# Reading a designed interface on a LuxR-type regulator, mutation by mutation

The target is a LuxR C-terminal-related transcriptional regulator from Catenulisporales. The binder covers a groove on it, with an exposed β-strand edge on one side and helices lined with small and greasy side chains on the other. Both structures and outcomes here are computed, not measured: each reported effect rests on an interface score from a structure prediction model.

Target sequence: MELRSPARVVVVEYFPLIRRAVAQTLARDERLTVVGTAQSASHGVRLAENARAHIVVTDVHLQAQNEGLELCRAIKKLTPQPRTVVYAGDRSAQIIADCVASLADSFVHKSVEPEDLVEAVWATSLDQRSWLLGREAACAASTSTLSAANLTQREQEVVALLMQRLTNEEIRNELHLAPQTVKNHVSNVLRKLGVQSRRELATRVSSLSVPYKPRA

Starting binder sequence: MKEIIEIFIKFLESLEKNPGSSTFRFKDDNYIIVYEGMSPKAIKKFVISLLIQLLILRLKKEKK

Co-folded model of the target and the binder:
């Protein structure tokens, strides 16, 4: 997707000062043109449609919780379909996961430099998805077992390795655990996730991956 | 176009190969992921938590 004219950008942001600053920042780059701003999801969708926007930049929440994520879903129904860049101050694992589930194309944490936002928006207009998660050690997404099917910290590590398709022997070596301990963790993880086997887990993970399956 | 979950899995693998960096830039296909200013251990923990959240969201959706 090669653009000869500037990419048309709509900025959706509830807070007026941030909305103006973002619009001004983006407008300074000749590859971009801000064709409008909005403070709500409904106005943002109408504006993006009427202006035939290439990019919509939105916060996660706007006035209501997750309103910007609802905007992302609505934008995907437009023709031609704009790409979405979520520009937000919350980068918790749950928020990032919610952005993915809402089909956001890119994410930019508000702690990045303005130039990084500009480059991410331009790259997104070229279908290069940018996930710029920020500069500081924000609290890593909570390792709360409440939101992760009551997985212990060790079980969370085992799930991640299973998703990377490591064998029990490889997991044992990686985590420095006894072989029986690994088997117990894998069994507990599968039970807590509600899957029947590691093969079923792999299948569900693979259904998210379009072009490649690892060899057995 | 690859699913974002697979991209984060590859990002995690990349972190394990380059544990000493204070800046983590990963590029694959049409994706770029950047962290700066976090220890490799903290980034790894965050990526693991993210992958678990995505898996749970997917599994709950499909079982309903």
């Amino acid at each position: 997707m090669e653009l000869r004219s500037p990419a048309r950008v709509v900025v959706v942001e509830y807070f007026p000062l941030i909305r103006r600053a973002v619009a001004q920042t983006l407008a300074r780059d000749e590859r971009l043109t801000v064709v409008g701003t909005a403070q709500s999801a409904s106005h943002g969708v109408r504006l993006a449609e009427n202006a035939r926007a290439h990019i919509v930049v939105t916060d996660v929440h706007l006035q209501a919780q997750n309103e910007g994520l609802e905007l992302c879903r609505a934008i995907k129904k437009l023709t031609p379909q704009p790409r979405t860049v979520v520009y937000a101050g919350d980068r918790s694992a749950q928020i990032i996961a919610d952005c993915v589930a809402s089909l956001a194309d890119s994410f930019v944490h508000k702690s990045v430099e303005p130039e990084d936002l500009v480059e991410a928006v331009w790259a997104t207009s070229l279908d290069q998805r940018s996930w710029l998660l920020g500069r500081e050690a924000a609290c890593a997404a909570s390792t709360s077992t409440l939101s992760a099917a009551n997985l212990t910290q060790r079980e969370q590590e085992v799930v991640a390795l299973l998703m990377q398709r490591l064998t029990n022997e490889e997991i044992r070596n990686e985590l420095h655990l006894a072989p029986q301990t690994v088997k117990n963790h894998v069994s507990n993880v599968l039970r807590k996730l509600g899957v029947q086997s590691r093969r079923e887990l792999a299948t569900r993970v693979s259904s998210l991956s379009v072009p490649y399956k690892p060899r057995a | 176009m690859k699913e974002i979950i697979e991209i984060f899995i590859k990002f995690l693998e990349s972190l394990e190969k380059n544990p000493g960096s204070s800046t983590f830039r990963f590029k694959d296909d049409n994706y770029i992921i950047v962290y700066e200013g976090m220890s490799p251990k903290a980034i790894k923990k965050f990526v693991i938590s993210l992958l678990i959240q995505l898996l749970i969201l997917r599994l709950k959706k499909e079982k309903k």

The 64-residue binder has two helices and a strand between them. In the starting model, binder strand residues 30 to 36 pair with target residues R129 to G134, extending the target's sheet. Helix 2 of the binder lies over target residues A93, I96, A97 and V100 on one side and Q156, V159, A160 and M163 on the other. Its far end reaches L201, R204 and S207. Helix 1 adds contacts with V100, W131 and Q164. Each step below changes the running best, which is at first this starting design.

## 1. E3Q/Y35W

E3 lies in the loop before helix 1 and Y35 on the pairing strand. The double mutant scores about level with the running best, which stays as it was. Q3 loses E3's contact with target S209, while W35 still rests on L133, as Y35 did. One large aromatic replaces another, which probably explains why little changes at position 35.

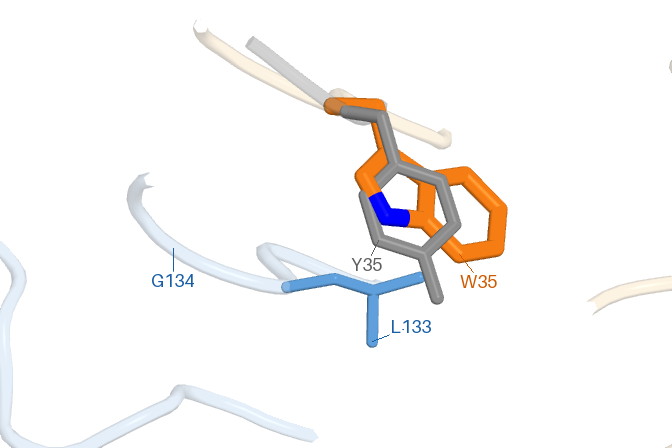
Y35W near target residues L133 and G134, with the old side chain in gray, the new one in orange and the target in blue. The close-ups each come from a single predicted structure, whose polar contacts are dashed; a bond that most other predictions lack is treated as absent in the text.

## 2. F46L/L57V/R58A

All three positions are on helix 2. Predicted affinity is essentially unchanged, and the mutations are not kept. F46 covers target residues A93, I96 and L133; the smaller L46 only grazes R91 and A93. V57 loses L57's contact with A97. A58 gives up R58's hydrogen bond to S207 but still touches L208. New contacts elsewhere, such as E62 against R204, may offset these losses.

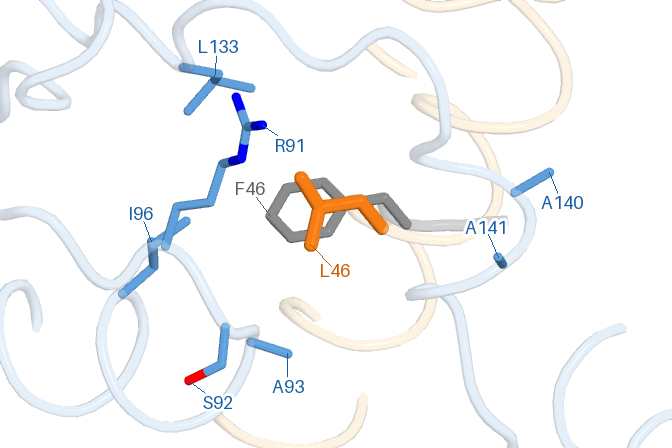
F46L among target residues R91, S92, A93, I96 and L133.

## 3. I9M/I32A/V34M

I9 is on helix 1, facing target Q164; I32 and V34 are on the strand. In the prediction this triple mutant draws even with the running best, which stands. M9 leaves Q164 for light touches on V205 and S209, and M34 no longer packs against L132. Yet A32 keeps its backbone pairing with R129 and W131, and M34 keeps its own with W131 and L133. Those bonds do not depend on side chains, which may be why the strand tolerates the changes.

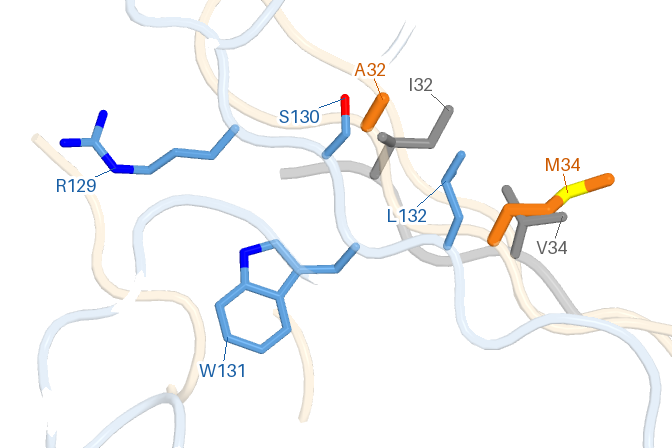
V34M and I32A beside target strand residues R129, S130, W131 and L132.

## 4. E36K

E36 closes the strand, pairing through its backbone with target G134 and forming a salt bridge with R135. Reversing its charge leaves the score about where it was, so E36 remains. K36 cannot form that salt bridge, since it and R135 are both positive, but the backbone pairing with G134 survives. The inference is that the pairing matters more here than the salt bridge.

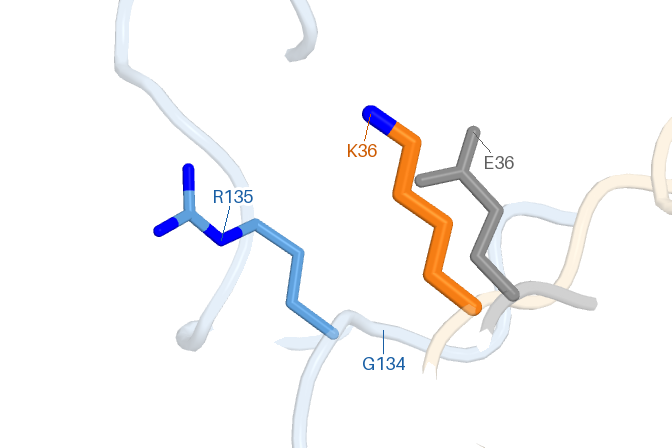
E36K next to target residues G134 and R135.

## 5. M38E

M38 sits in the loop just after the strand, against target E136. M38E outperforms the running best in silico and is carried forward. The local contact does not explain why: E38 still lies against E136, and two negative charges side by side should not help. Other contacts shift too. I5 moves from L208 to M163, and the R58 side chain gains a hydrogen bond to the backbone of R204. Whether these shifts cause the gain is unclear.

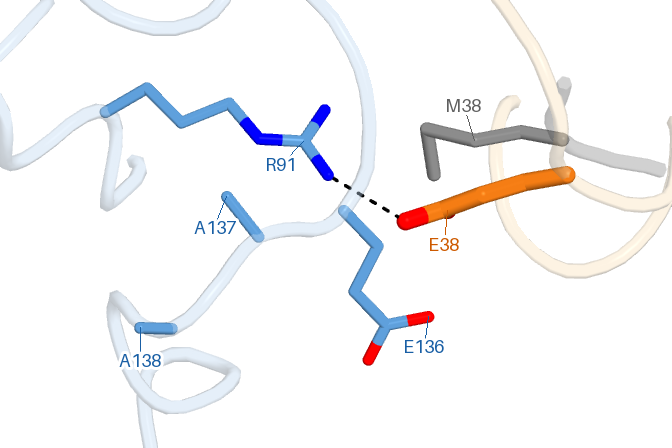
M38E near target residues R91, E136, A137 and A138.

## 6. I4V/F46L/L54E

I4 on helix 1 packs against target V100 and W131; on helix 2, F46 meets S92 and A93, and L54 meets A97 and V100. This triple mutant is far inferior by the score and is dropped. The model no longer places the binder with any confidence, so there are no new contacts to read. A likely suspect is L54E, which puts a negative charge where a greasy side chain met A97 and V100, but the three mutations were never separated.

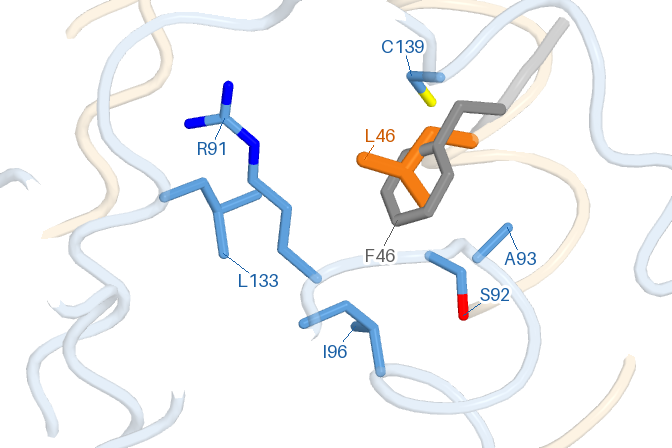
F46L with target residues R91, S92, A93, I96 and L133.

## 7. E13S/K27E/Y35N

E13 on helix 1 packs against target Q164, K27 on the first strand has no lasting target contact, and Y35 rests on R91 and L133, with a hydrogen bond to R91. The prediction sees no real difference, and the running best holds. S13 is shorter and only brushes Q164. E27 remains without a partner. N35 loses R91 but keeps L133, which may be the more useful of Y35's contacts.

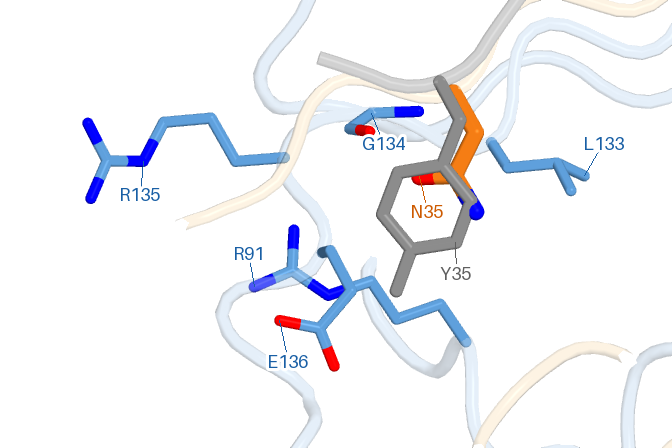
Y35N near target residues R91, L133, G134, R135 and E136.

## 8. I32Y/E62D

I32 is in the middle of the pairing strand, and E62, near the end of helix 2, forms a salt bridge with target R204. The pair is expected to bind about as well as the running best, and is not adopted. Y32 keeps the backbone bonds to R129 and W131 while its side chain trades Q128 for L132. D62 is shorter but has the same charge, which likely explains why its salt bridge with R204 persists.

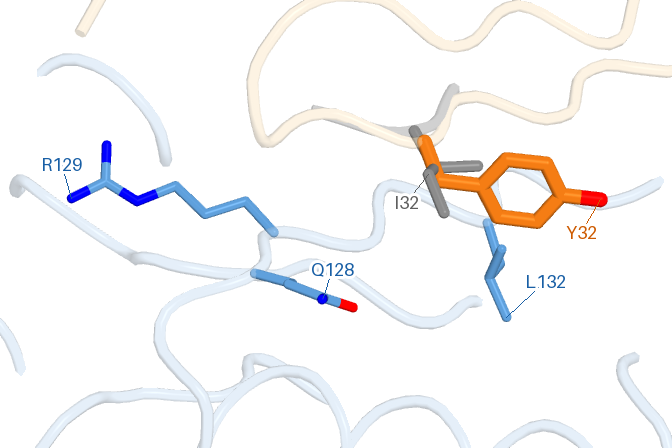
I32Y beside target residues Q128, R129 and L132.

## 9. E13Q/D29G/L59I

E13 packs against target Q164, D29 in the loop before the strand grazes Q128, and L59 on helix 2 touches L193, V195 and R204. Together the mutations come out ahead in the prediction and join the running best. Q13 now hydrogen-bonds with Q164, a natural match between two polar, uncharged side chains and a plausible contributor. G29 touches nothing, and I59 keeps V195 and R204 but loses L193. The E62 salt bridge with R204 also disappears, and no single mutation can claim the gain.

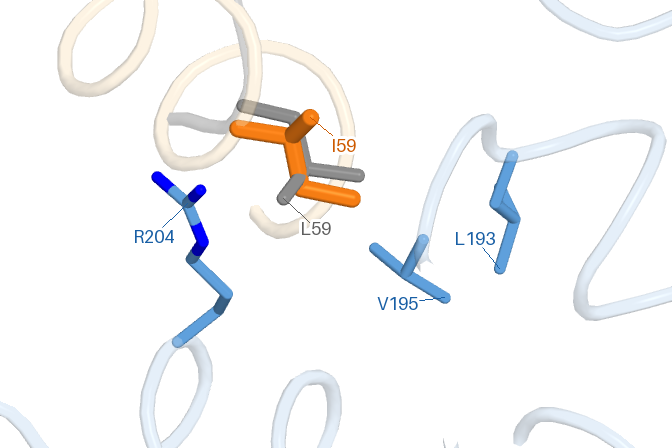
L59I near target residues L193, V195 and R204.

## 10. F46Y/S49P/R58L

All three lie on helix 2: F46 against target S92, A93 and L133, S49 at the edge near A93 and S144, and R58 bonded to the backbone of R204. This combination is predicted to be a weaker binder, and the running best is kept. Y46 gains a hydrogen bond to the backbone of R91. L58, however, is nonpolar and cannot replace R58's hydrogen bond, while P49 puts a proline, which tends to disrupt helices, inside one. Either could be to blame; the step does not say which.

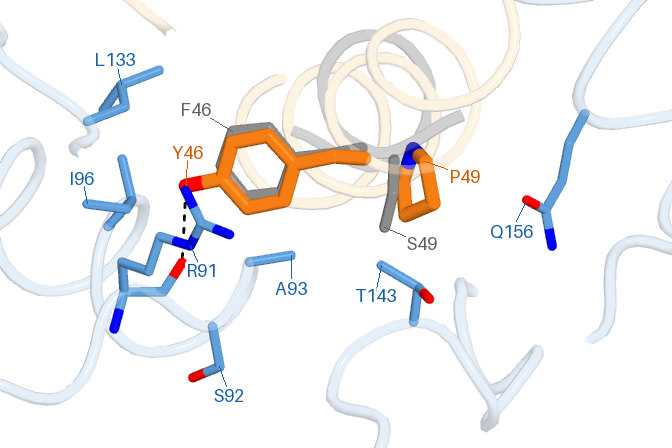
F46Y and S49P around target residues R91, S92, A93, I96, L133 and Q156.

## 11. I32T/Y35V

Both positions are on the strand: I32 pairs through its backbone with target R129 and W131, and Y35 packs against R91 and L133. Predicted affinity increases, and both mutations are carried forward. T32 keeps the pairing. V35, much smaller than tyrosine, lets go of R91 but stays on L133. The E62 salt bridge with R204 returns, though Q13 no longer packs against Q164. These contacts do not clearly explain the gain or divide it between the two mutations.

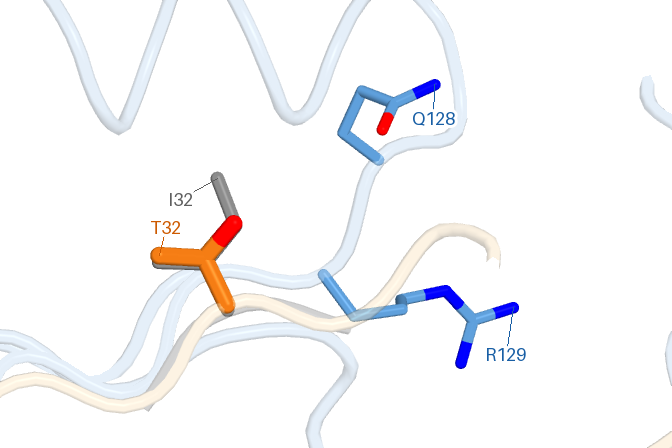
I32T beside target residues Q128 and R129.

## 12. Q13D/R58H

Q13 hydrogen-bonds with target Q164; R58 bonds to S207 and packs against L208. By the score the double mutant is on a par with the running best, which does not change. D13 loses Q164 and merely skims K213. H58 bonds to the backbone of R204 and packs against R204, S207 and L208. Histidine is smaller than arginine but still polar, so it may do much the same job here.

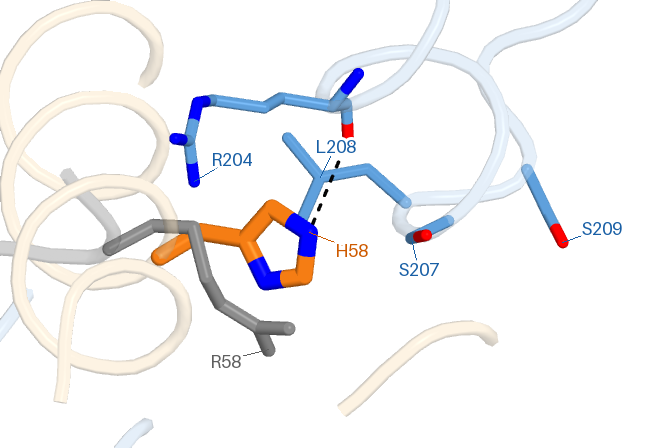
R58H among target residues R204, S207, L208 and S209.

## 13. F46Y/L54M

F46 packs against target R91, A93 and L133, and L54 against A97 and V100, both from helix 2. The pair is superior by the score and enters the running best. Y46 differs from phenylalanine only by a hydroxyl, and its side chain now hydrogen-bonds to the backbone of R91 while still packing against R91 and L133. M54, also nonpolar, holds both of L54's contacts. The added hydrogen bond is a reasonable explanation, but L54M was not tested apart from it.

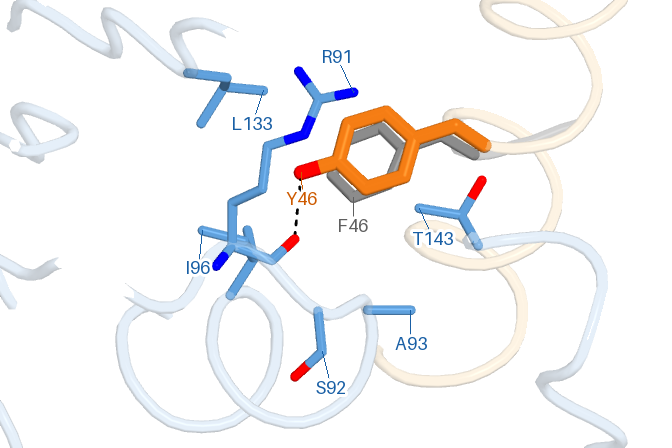
F46Y with target residues R91, S92, A93, I96, L133 and T143.

## 14. S49K

S49 sits at the edge of helix 2, lightly touching target A93 and L146. Swapping in lysine makes no appreciable difference to the prediction, and S49 stays. The longer K49 also reaches T145 and Q156, but only lightly. Meanwhile M54 loses V100 and L57 loses D98. A long, charged side chain at the rim probably finds little to hold on to.

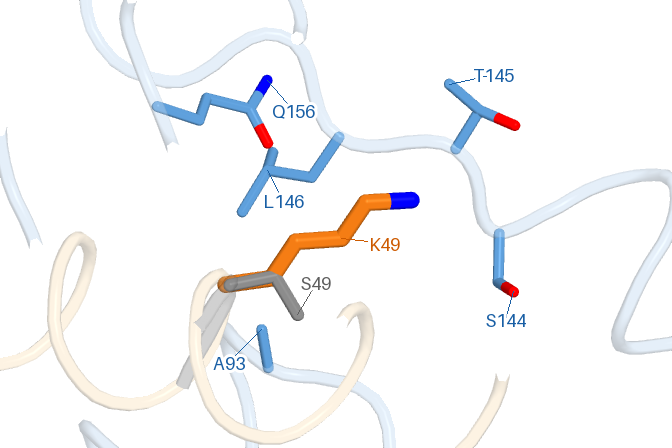
S49K near target residues A93, S144, T145, L146 and Q156.

## 15. I4M/E6D

Both residues are on helix 1: I4 packs against target V100 and W131, while E6 skims V205 and S206. The outcome is again level, and the running best stands. M4 keeps both of I4's contacts, as one nonpolar side chain replacing another might. D6, shorter than glutamate, reaches nothing steadily. M1 gains V100 and A101, but F8 loses W131.

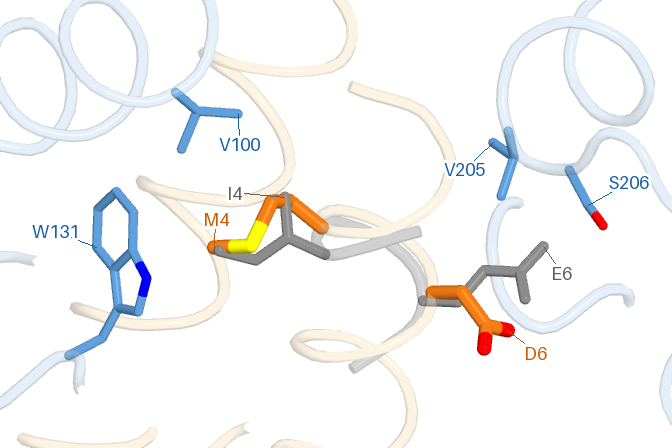
I4M and E6D near target residues V100, W131, V205 and S206.

## The best design

The overall best is the design from step 13. It carries M38E, E13Q, D29G, L59I, I32T, Y35V, F46Y and L54M, and is predicted to be a far stronger binder than the starting design.

Final binder sequence: MKEIIEIFIKFLQSLEKNPGSSTFRFKDGNYTIVVEGESPKAIKKYVISLLIQMLILRIKKEKK

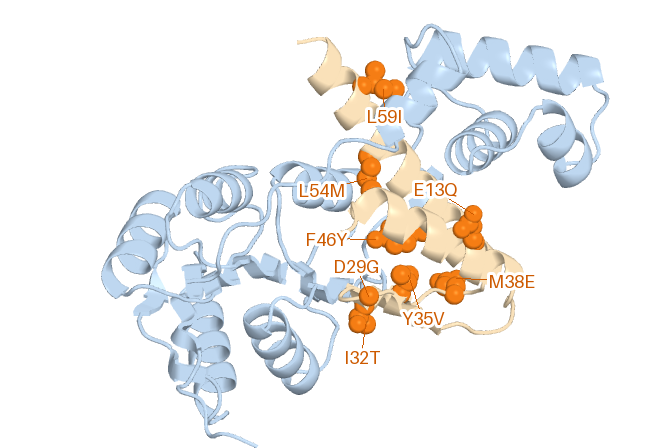
The final complex, with the target in pale blue, the binder in pale orange and the side chains that differ from the start as orange spheres.

## What this target wants from a binder

The predictions favor a strand that pairs with target residues R129 to G134. Binder positions 32, 34 and 36 do this through their backbones, so their side chains have latitude: alanine and tyrosine at 32, methionine at 34 and lysine at 36 all leave the score about level. At 35, tryptophan and asparagine are neutral in company, while valine appears in a winning pair with I32T. All of them keep L133.

Helix 2 needs nonpolar side chains where it faces the target's helices. Position 54 accepts methionine beside A97 and V100, whereas glutamate there is part of the one collapse. Positions 48, 51, 52 and 55 make similar greasy contacts but were never varied, so only their modelled contacts speak for them. On helix 1, position 4 also suits a nonpolar residue: methionine is neutral, and valine was tried only in the collapse.

Polar groups help where they have a partner. Tyrosine at 46 can bond to the backbone of R91, though it appears in one losing trio as well as the winning pair. Glutamine at 13 matches Q164, and an acid at 62 suits R204. At 58, arginine reaches R204 or S207; histidine and alanine are neutral in company, and leucine belongs to a losing trio. Glutamate at 38 is the only gain seen from a single mutation, and its cause remains unexplained.

What the predictions advise against, with the doubt that comes from combined mutations, is a charge buried at 54 and a proline at 49 within helix 2.